The target is pectin acetylesterase from Mesangiospermae.

Target sequence, possibly one domain of the protein: MSKNISWGFPLVLCWVAAVDTNQGVEKSLDQKCVAKTEPSKCMFPQEFLKNIRTPVFLVNPAYDFWQIQHVLVPTSVDPDKSWAKCRLNIKECDAEQIKVLHGFRSSMMTAIGEFHQNKDGGMFIDSCYAHCQTVMSVTWHSLTSPRIENKTIAESVGDWYFNRKPVKLIDCPYPCNPSCYNMNFT

Starting nanobody, numbered sequentially along the chain: QVQLVESGGGLVQPGGSLRLSCAASGFTSSIRSVYWVRQAPGKGPEWLSHMDLEKNEIKYTDSVKGRFTISRDNAKNTLYLQMNSLKPDDTAVYYCVAEDKSSYYEIYWGQGTQVTVSS

Backbone model:
């Protein structure tokens, strides 16, 4: 069955959940999810993805730096500043901090696992410390773009969209992928 | 539910050799990748080697390539790291790490084993 593309954009989602447990930011969350459960659990897009009827190609770094810096380990939950260097440069993380980040990756994978019930869906989940990789040519498709099994995001979307092969690319855990451009805020 | 236990660490002189073991227990049939990682005092962790069990591929970081060899014994459910030509810079806690595909790509770490290279 052909994929339905009725819009001018690829069905490629860049997920960033802006979740602050303060009441003032709750309105930016998926209201369908908030009605069912605690607002803090709605930072992952699992409830939104359940309701999509068209085939979707999901793109997300397993270690999204915005979610890590602002949701997982914001300064407000790090009073001794033990995460200060790690949050800004993943190479500065110690083994215990990497274990926490691996837990974050596993939680994200759990949250989106059910959305593979869309039999025509695709996935590209790399291990880069990155954010919103579909909006920049350096992360989307270039000689230096992140690759899984030697494929860029664009090449993977093409393989899926044109029915060349099923695409469900899930990278190994950080720091396994030398093609990653890991953001450094120091 | 995977448990990893490292052993075989100790004190060794420069130029010497050690073999580390990582015994795996629990539900290990869906482990897709295994790693050796080390952390030296005051430094961040260094990922040394990756064994992809599905593709049967092995990769090493440059600092240990040619000196360290990862291997496994499926009958004993044990992973090994043979370390030769050891240098003082190899002093670290060594961890075995595994990725379990069936548990939503959960990552398990051992408790670590100390390797000290000094005269």
């Amino acid at each position: 069955m052909s994929k339905n593309i009725s819009w001018g954009f690829p069905l490629v989602l860049c997920w960033v959940a802006a979740v602050d447990t303060n009441q003032g930011v709750e309105k930016s969350l998926d209201q369908k999810c908030v009605a069912k459960t605690e607002p803090s659990k709605c930072m992952f897009p699992q409830e939104f993805l359940k309701n999509i009827r068209t085939p979707v190609f999901l793109v997300n770094p397993a270690y999204d730096f915005w979610q890590i810096q602002h949701v997982l380990v914001p300064t407000s939950v790090d009073p001794d500043k033990s995460w200060a260097k790690c949050r800004l440069n993943i190479k500065e993380c110690d083994a215990e901090q990497i274990k926490v980040l691996h837990g974050f990756r596993s939680s994200m994978m759990t949250a989106i696992g059910e959305f593979h019930q869309n039999k025509d869906g695709g996935m590209f989940i790399d291990s880069c410390y990155a954010h919103c990789q579909t909006v920049m040519s350096v992360t989307w498709h270039s000689l230096t773009s992140p690759r899984i099994e030697n494929k860029t995001i664009a090449e993977s979307v093409g393989d899926w969209y044109f029915n060349r092969k099923p695409v469900k690319l899930i990278d190994c855990p950080y720091p396994c992928n030398p093609s990653c451009y890991n953001m450094n805020f120091t | 539910q995977v448990q990893l236990v490292e052993s075989g660490g100790g004190l060794v002189q420069p130029g010497g050799s050690l073999r580390l073991s990582c015994a795996a227990s629990g539900f290990t049939s869906s482990i897709r990748s295994v790693y050796w990682v080390r952390q030296a005092p005051g430094k961040g962790p260094e990922w040394l080697s990756h064994m992809d069990l599905e593709k049967n591929e092995i990769k090493y970081t440059d600092s240990v390539k040619g000196r360290f060899t990862i291997s496994r014994d499926n009958a004993k459910n044990t992973l090994y790291l043979q370390m030769n030509s050891l240098k003082p810079d190899d002093t670290a806690v060594y961890y075995c790490v595994a990725e379990d595909k069936s548990s939503y790509y959960e990552i398990y770490w051992g408790q670590g084993t100390q390797v000290t290279v000094s005269s």

All structures and outcomes here come from computation, so they are plausible predictions that no measurement has checked.

What does Y105Q do in the binder's CDR3, where the tyrosine rests against target M109 and I170 and hydrogen-bonds to the backbone at target R105 and S106?

It is predicted to diminish binding sharply, and the mutant cannot be placed reliably on the target. Glutamine probably cannot cover these hydrophobic neighbors as an aromatic ring does. The starting design remains the running best.

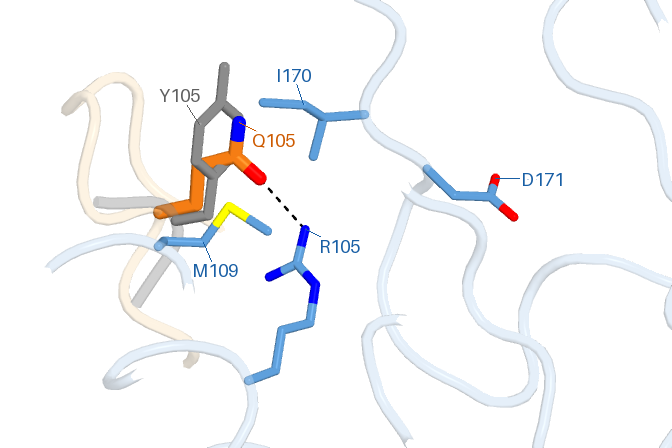
Y105Q near target R105, M109 and I170, with the old side chain gray, the new one orange and target residues blue. These views use one predicted model apiece and draw its polar contacts as dashes; the text follows the consensus of the predictions, so the two can differ.

How about R32G with Y104L, when the CDR1 arginine grazes target I170 and the CDR3 tyrosine lies against target M109, T110 and G113?

The pair is expected to hurt and is dropped. No dependable arrangement of the complex emerges, and the blame cannot be divided between the swaps.

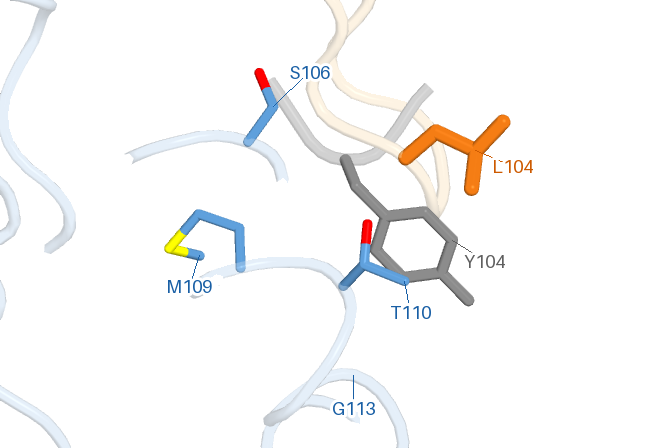
Y104L beside target S106, M109, T110 and G113.

What follows from E99Y, which replaces the CDR3 glutamate that forms a salt bridge with target R105?

This mutant is expected to hurt badly, leaving its position on the target uncertain. Tyrosine has no negative charge to offer the arginine, which is the likely problem.

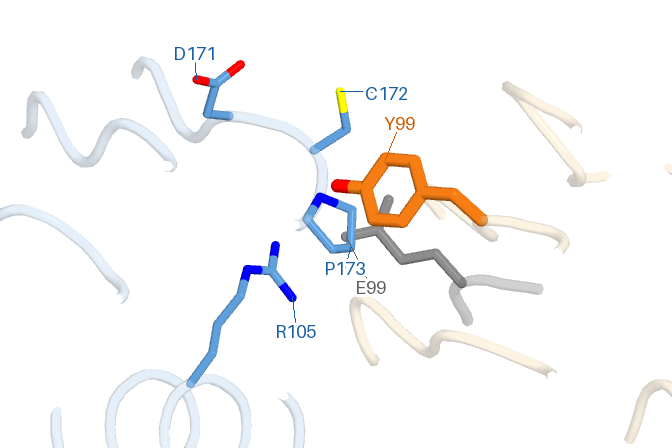
E99Y near target R105, D171, C172 and P173.

And Y104R, which puts a positive charge where the binder's ring meets target M109, T110 and G113?

The swap is predicted to boost binding, and it becomes the running best. The arginine makes a backbone hydrogen bond with target S106, while the ring's packing disappears and binder H50 leaves target C172. A flexible, polar side chain may let the loop settle better, though the contacts do not fully explain the gain.

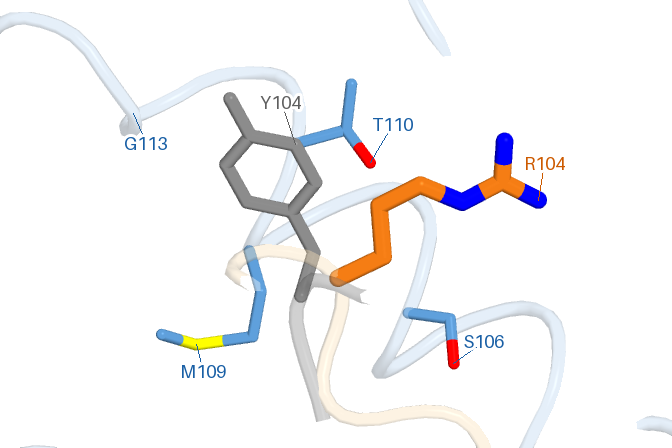
Y104R beside target S106, M109, T110 and G113.

What comes of I107T, at a CDR3 isoleucine that sits against target H102 and P173?

This is expected to help, and it joins Y104R in the running best. Threonine preserves the packing and adds a hydrogen bond to H102. Its branched shape resembles isoleucine's, and its hydroxyl probably makes it a better partner for the polar histidine ring.

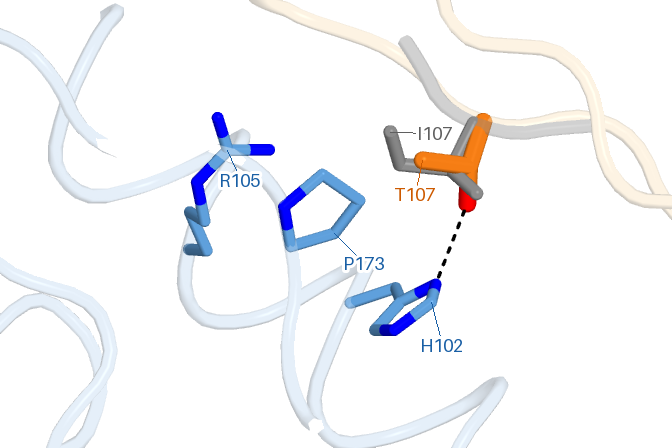
I107T with target H102, R105 and P173.

Does S103N matter, given that this CDR3 serine only brushes target M109?

Predicted binding stays about level, so the serine is retained. Asparagine reaches target H116, but that contact seems to add little.

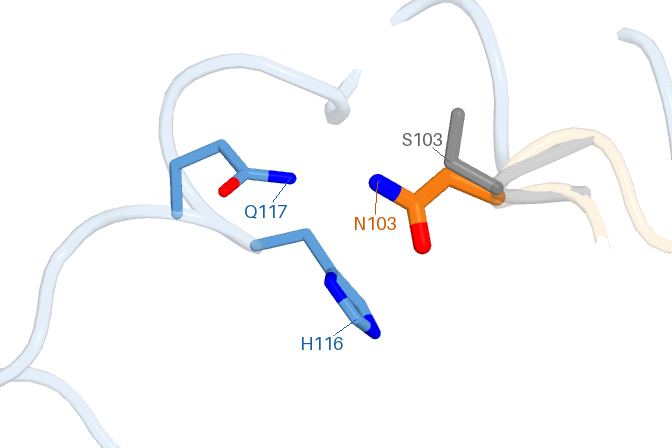
S103N near target H116 and Q117.

What happens with Y35M and V97I, when the CDR1 tyrosine leans on target C172 and P173 and the valine at the base of CDR3 has no lasting target contact?

Together they are predicted to boost binding, and both enter the running best. Methionine stays against P173, and isoleucine lightly touches target H102. Binder V37 now meets target P175, and binder H50 returns to C172. The nonpolar pair may seat this face more snugly against the target's proline-rich loop, but neither swap can be credited alone.

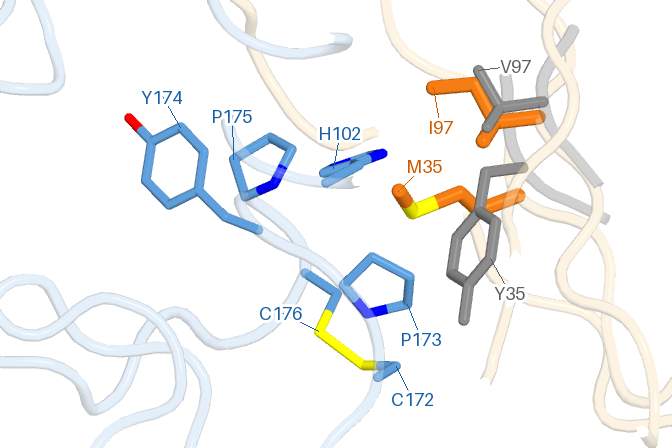
Y35M and V97I with target H102 and the stretch from C172 to C176.

How do K55G and R104L fare, replacing the CDR2 lysine that pairs with target E149 and the arginine with a backbone hydrogen bond to target S106?

They are expected to hurt and are set aside. Glycine loses the salt bridge, while leucine keeps the backbone bond and packs against target T110. Binder R32 also hydrogen-bonds to the backbone of target I170 but comes close to target R105. Repulsion between these arginines could contribute, as could either swap directly.

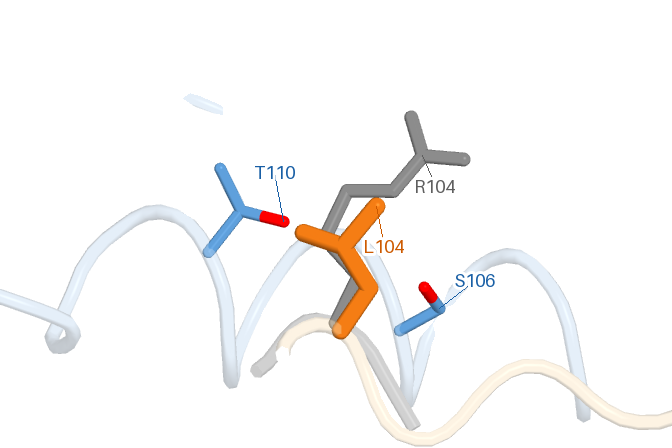
R104L beside target S106 and T110.

What about S103A with T107Q, where the serine skims target M109 and the threonine hydrogen-bonds to target H102 while packing against it and P173?

The combination is predicted to diminish binding. Alanine only grazes target M109 and T110. Glutamine keeps the packing but hydrogen-bonds to target S106 instead of H102. Binder Q39 also leaves target D94, and binder Y105 loses its backbone bond with target R105. The longer glutamine may nudge the interface out of line, though it is not tested alone.

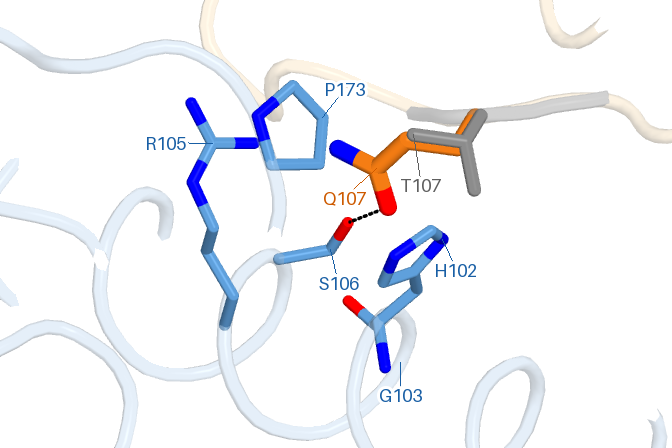
T107Q among target H102, R105, S106 and P173.

What is the effect of E99I, now that the binder's glutamate rests on target P173 as well as pairing with target R105?

A steep drop in binding is predicted, with no trustworthy placement of the mutant. Isoleucine might suit a proline, but it presumably leaves the arginine without its charged partner.

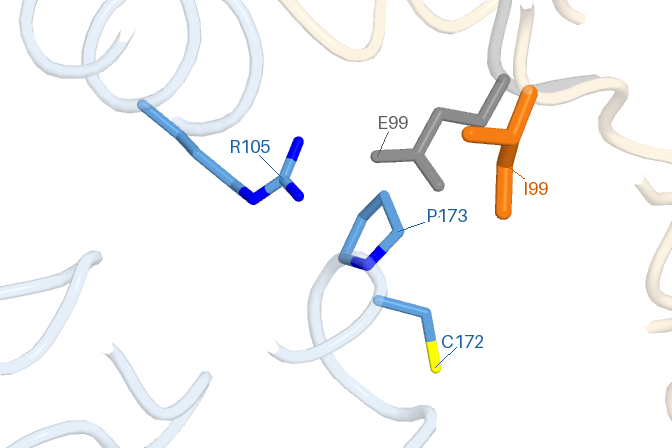
E99I near target R105, C172 and P173.

Where do R104L and T107E lead, starting from an arginine with a backbone bond to target S106 and a threonine that bonds to target H102 and touches P173?

They are expected to hurt severely, and the complex is too uncertain to read contacts from. Glutamate may be too long, or its charge hard to accommodate beside the proline, but leucine could share the blame.

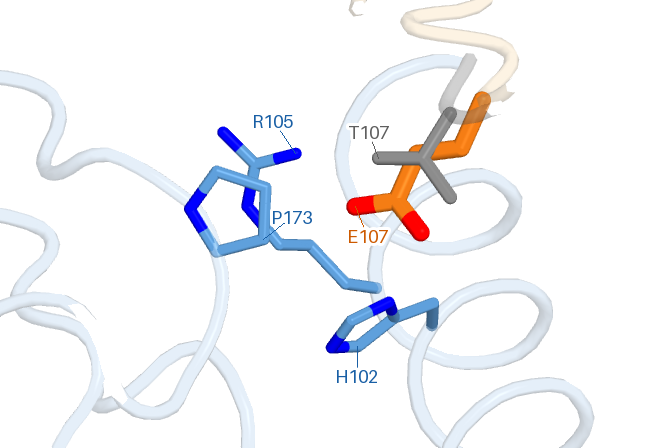
T107E with target H102, R105 and P173.

How does the binder respond to M35Q and E99H, when both old residues lie against target P173 and the glutamate also bridges to target R105?

The mutant is predicted to diminish binding greatly. Glutamine trades its packing for a hydrogen bond to the backbone of target P175. Histidine stays on P173 but forms no salt bridge. That loss is the likelier cause, judging by the other swaps at binder position 99.

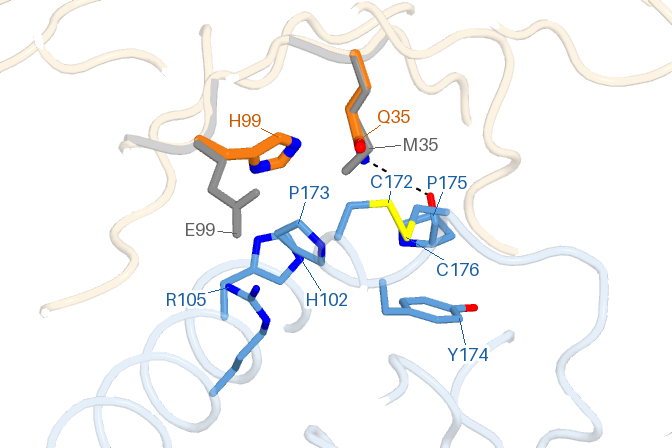
M35Q and E99H near target R105, P173 and P175.

What does K55A do to the binder, whose lysine forms a salt bridge with target E149?

It is expected to make little difference, and the lysine stays. Alanine has no stable target contact, so this bridge appears dispensable, perhaps because water competes for its charges. That shifts suspicion in the K55G and R104L mutant toward the leucine, although glycine could also loosen CDR2.

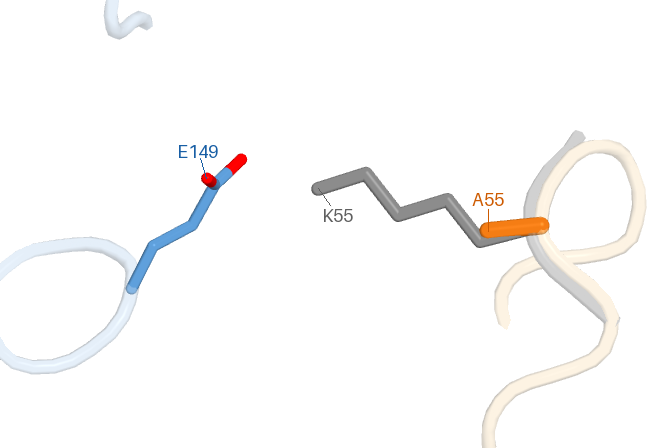
K55A opposite target E149.

And S103G, which removes the binder side chain at a position in faint contact with target M109?

Binding is predicted to be essentially unchanged, and the swap is not adopted. Glycine skims target M109 and T110, and binder Y105 gains packing against target R105. As with asparagine, little seems to depend on the side chain here.

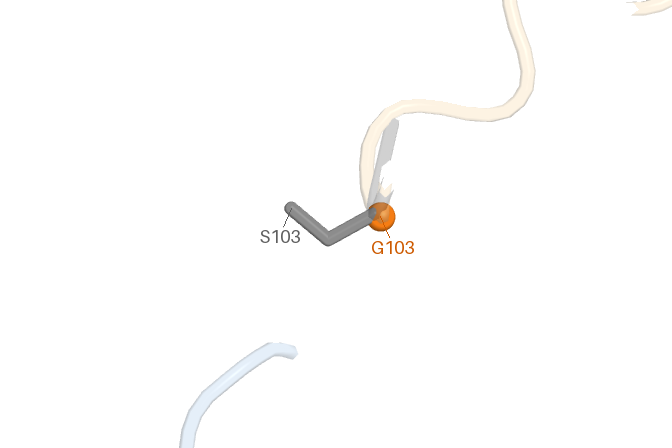
S103G, with no target residue near enough to be drawn.

What results from I97N, at a binder isoleucine that just reaches target H102?

It is expected to hurt a great deal. Asparagine lightly touches target H102 and P173, but in the binder's framework Q39 loses its hold on target D94 and A95, and W109 comes away from A95. The isoleucine probably supports the surrounding binder surface in a way that a polar side chain cannot.

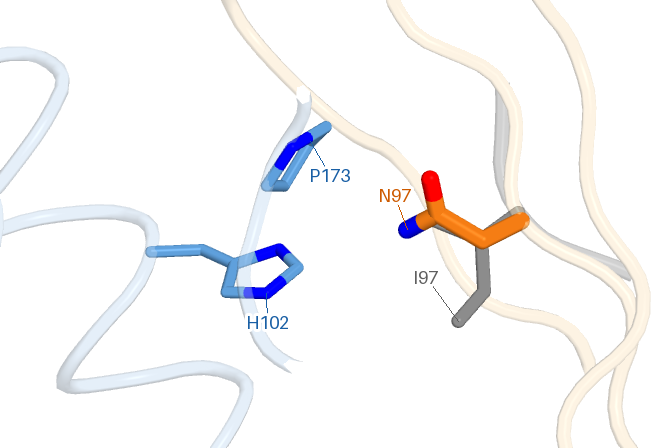
I97N near target H102 and P173.

What of I97T with T107Q, where the isoleucine brushes target H102 and the threonine hydrogen-bonds to it while also touching target P173?

This pair is predicted to diminish binding markedly. The new threonine makes no consistent target contact, and glutamine packs without the H102 bond. Binder M35 and E99 slip off P173, and binder Y105 loses its backbone bond with target R105. Added polarity at 97 and added length at 107 may each disturb the fit.

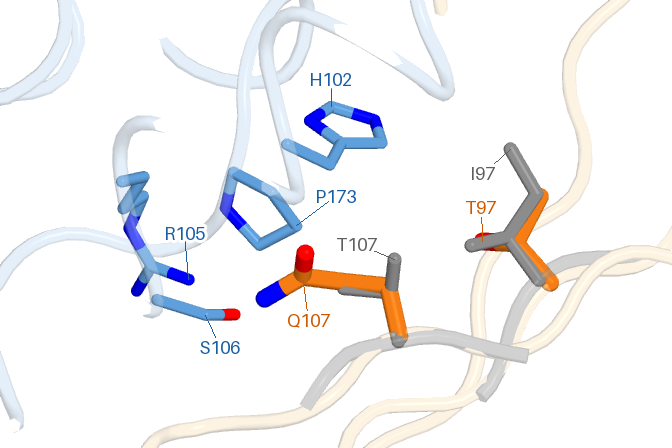
I97T and T107Q with target H102, R105, S106 and P173.

How do Y105V and T107S turn out, when the tyrosine covers target M109 and I170 and bonds to the backbone at target R105, and the threonine engages target H102 and P173?

They are expected to hurt substantially. Valine has a backbone bond with target S106 but none of the ring's packing, and serine keeps the H102 bond but misses P173. Binder R104 loses its bond with S106, and fresh contacts from binder Q39, S103 and R104 fail to compensate. Both smaller side chains probably leave hydrophobic surface uncovered.

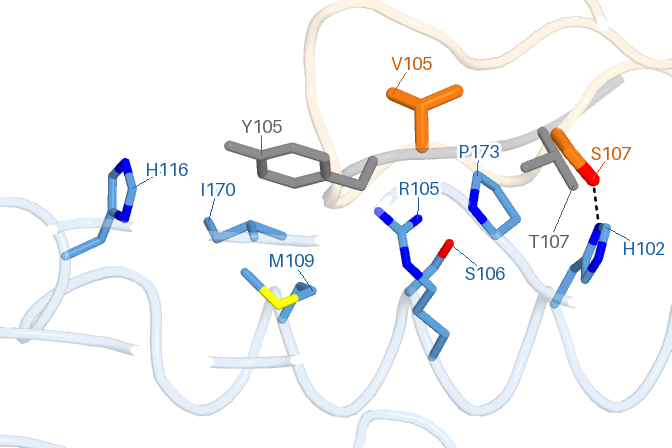
Y105V and T107S near target H102, M109, I170 and P173.

What does E99L bring, in place of the binder glutamate that pairs with target R105 and rests on target P173?

A large loss of binding is predicted. Leucine still packs against P173, and binder Q39 gains a hydrogen bond to the backbone of target C93, but the salt bridge is gone. Packing alone apparently cannot replace the charge.

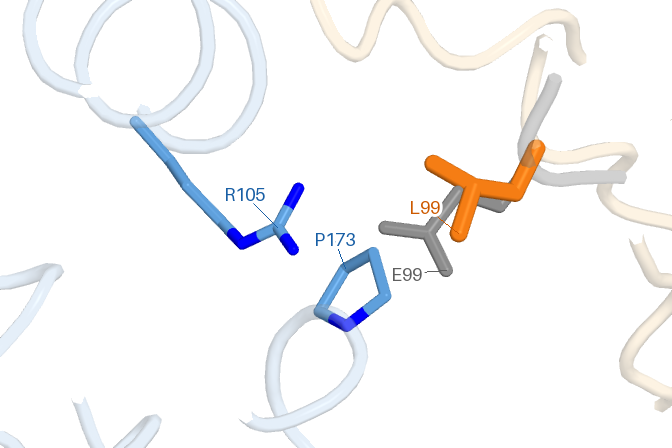
E99L beside target R105 and P173.

Which design comes out ahead overall?

The one carrying Y35M, V97I, Y104R and I107T is predicted to bind far better than the starting nanobody, with a confidently modelled interface.

Its sequence: QVQLVESGGGLVQPGGSLRLSCAASGFTSSIRSVMWVRQAPGKGPEWLSHMDLEKNEIKYTDSVKGRFTISRDNAKNTLYLQMNSLKPDDTAVYYCIAEDKSSRYETYWGQGTQVTVSS

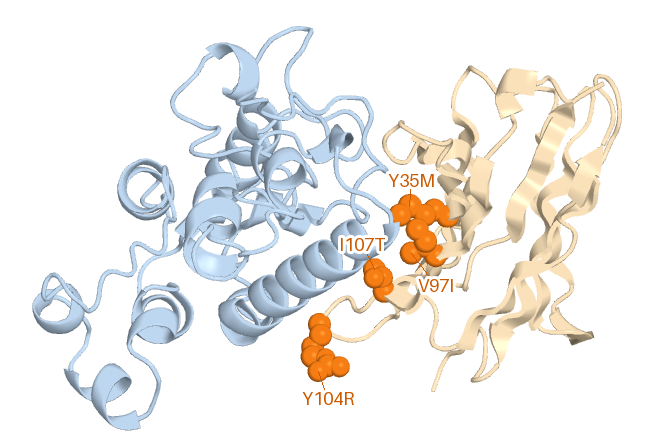
The whole final complex, with the target pale blue, the binder pale orange and the side chains that differ from the start as orange spheres.

So what does this target want from a binder?

The predictions favor a CDR3 that engages the target helix bearing H102, R105, S106 and M109. They call for glutamate at binder position 99 to pair with target R105, and tyrosine at binder 105 to cover target M109 and I170. At binder 107, threonine both hydrogen-bonds to target H102 and packs against P173. At binder 104, arginine is preferred to tyrosine, and every mutant containing leucine there fares worse, though always alongside another swap.

Around this core, the predictions favor nonpolar methionine and isoleucine together at binder 35 and 97. Binder M35, V37, W47 and H50 meet the target's C172 to C176 loop, while binder Q39, P45, Y95 and W109 line the target surface from D94 to H102. Binder positions 55 and 103 look more forgiving.

The changes to avoid are removing the negative charge at binder 99, losing the ring at 105, making 97 polar and, less certainly, putting a long polar side chain at 107.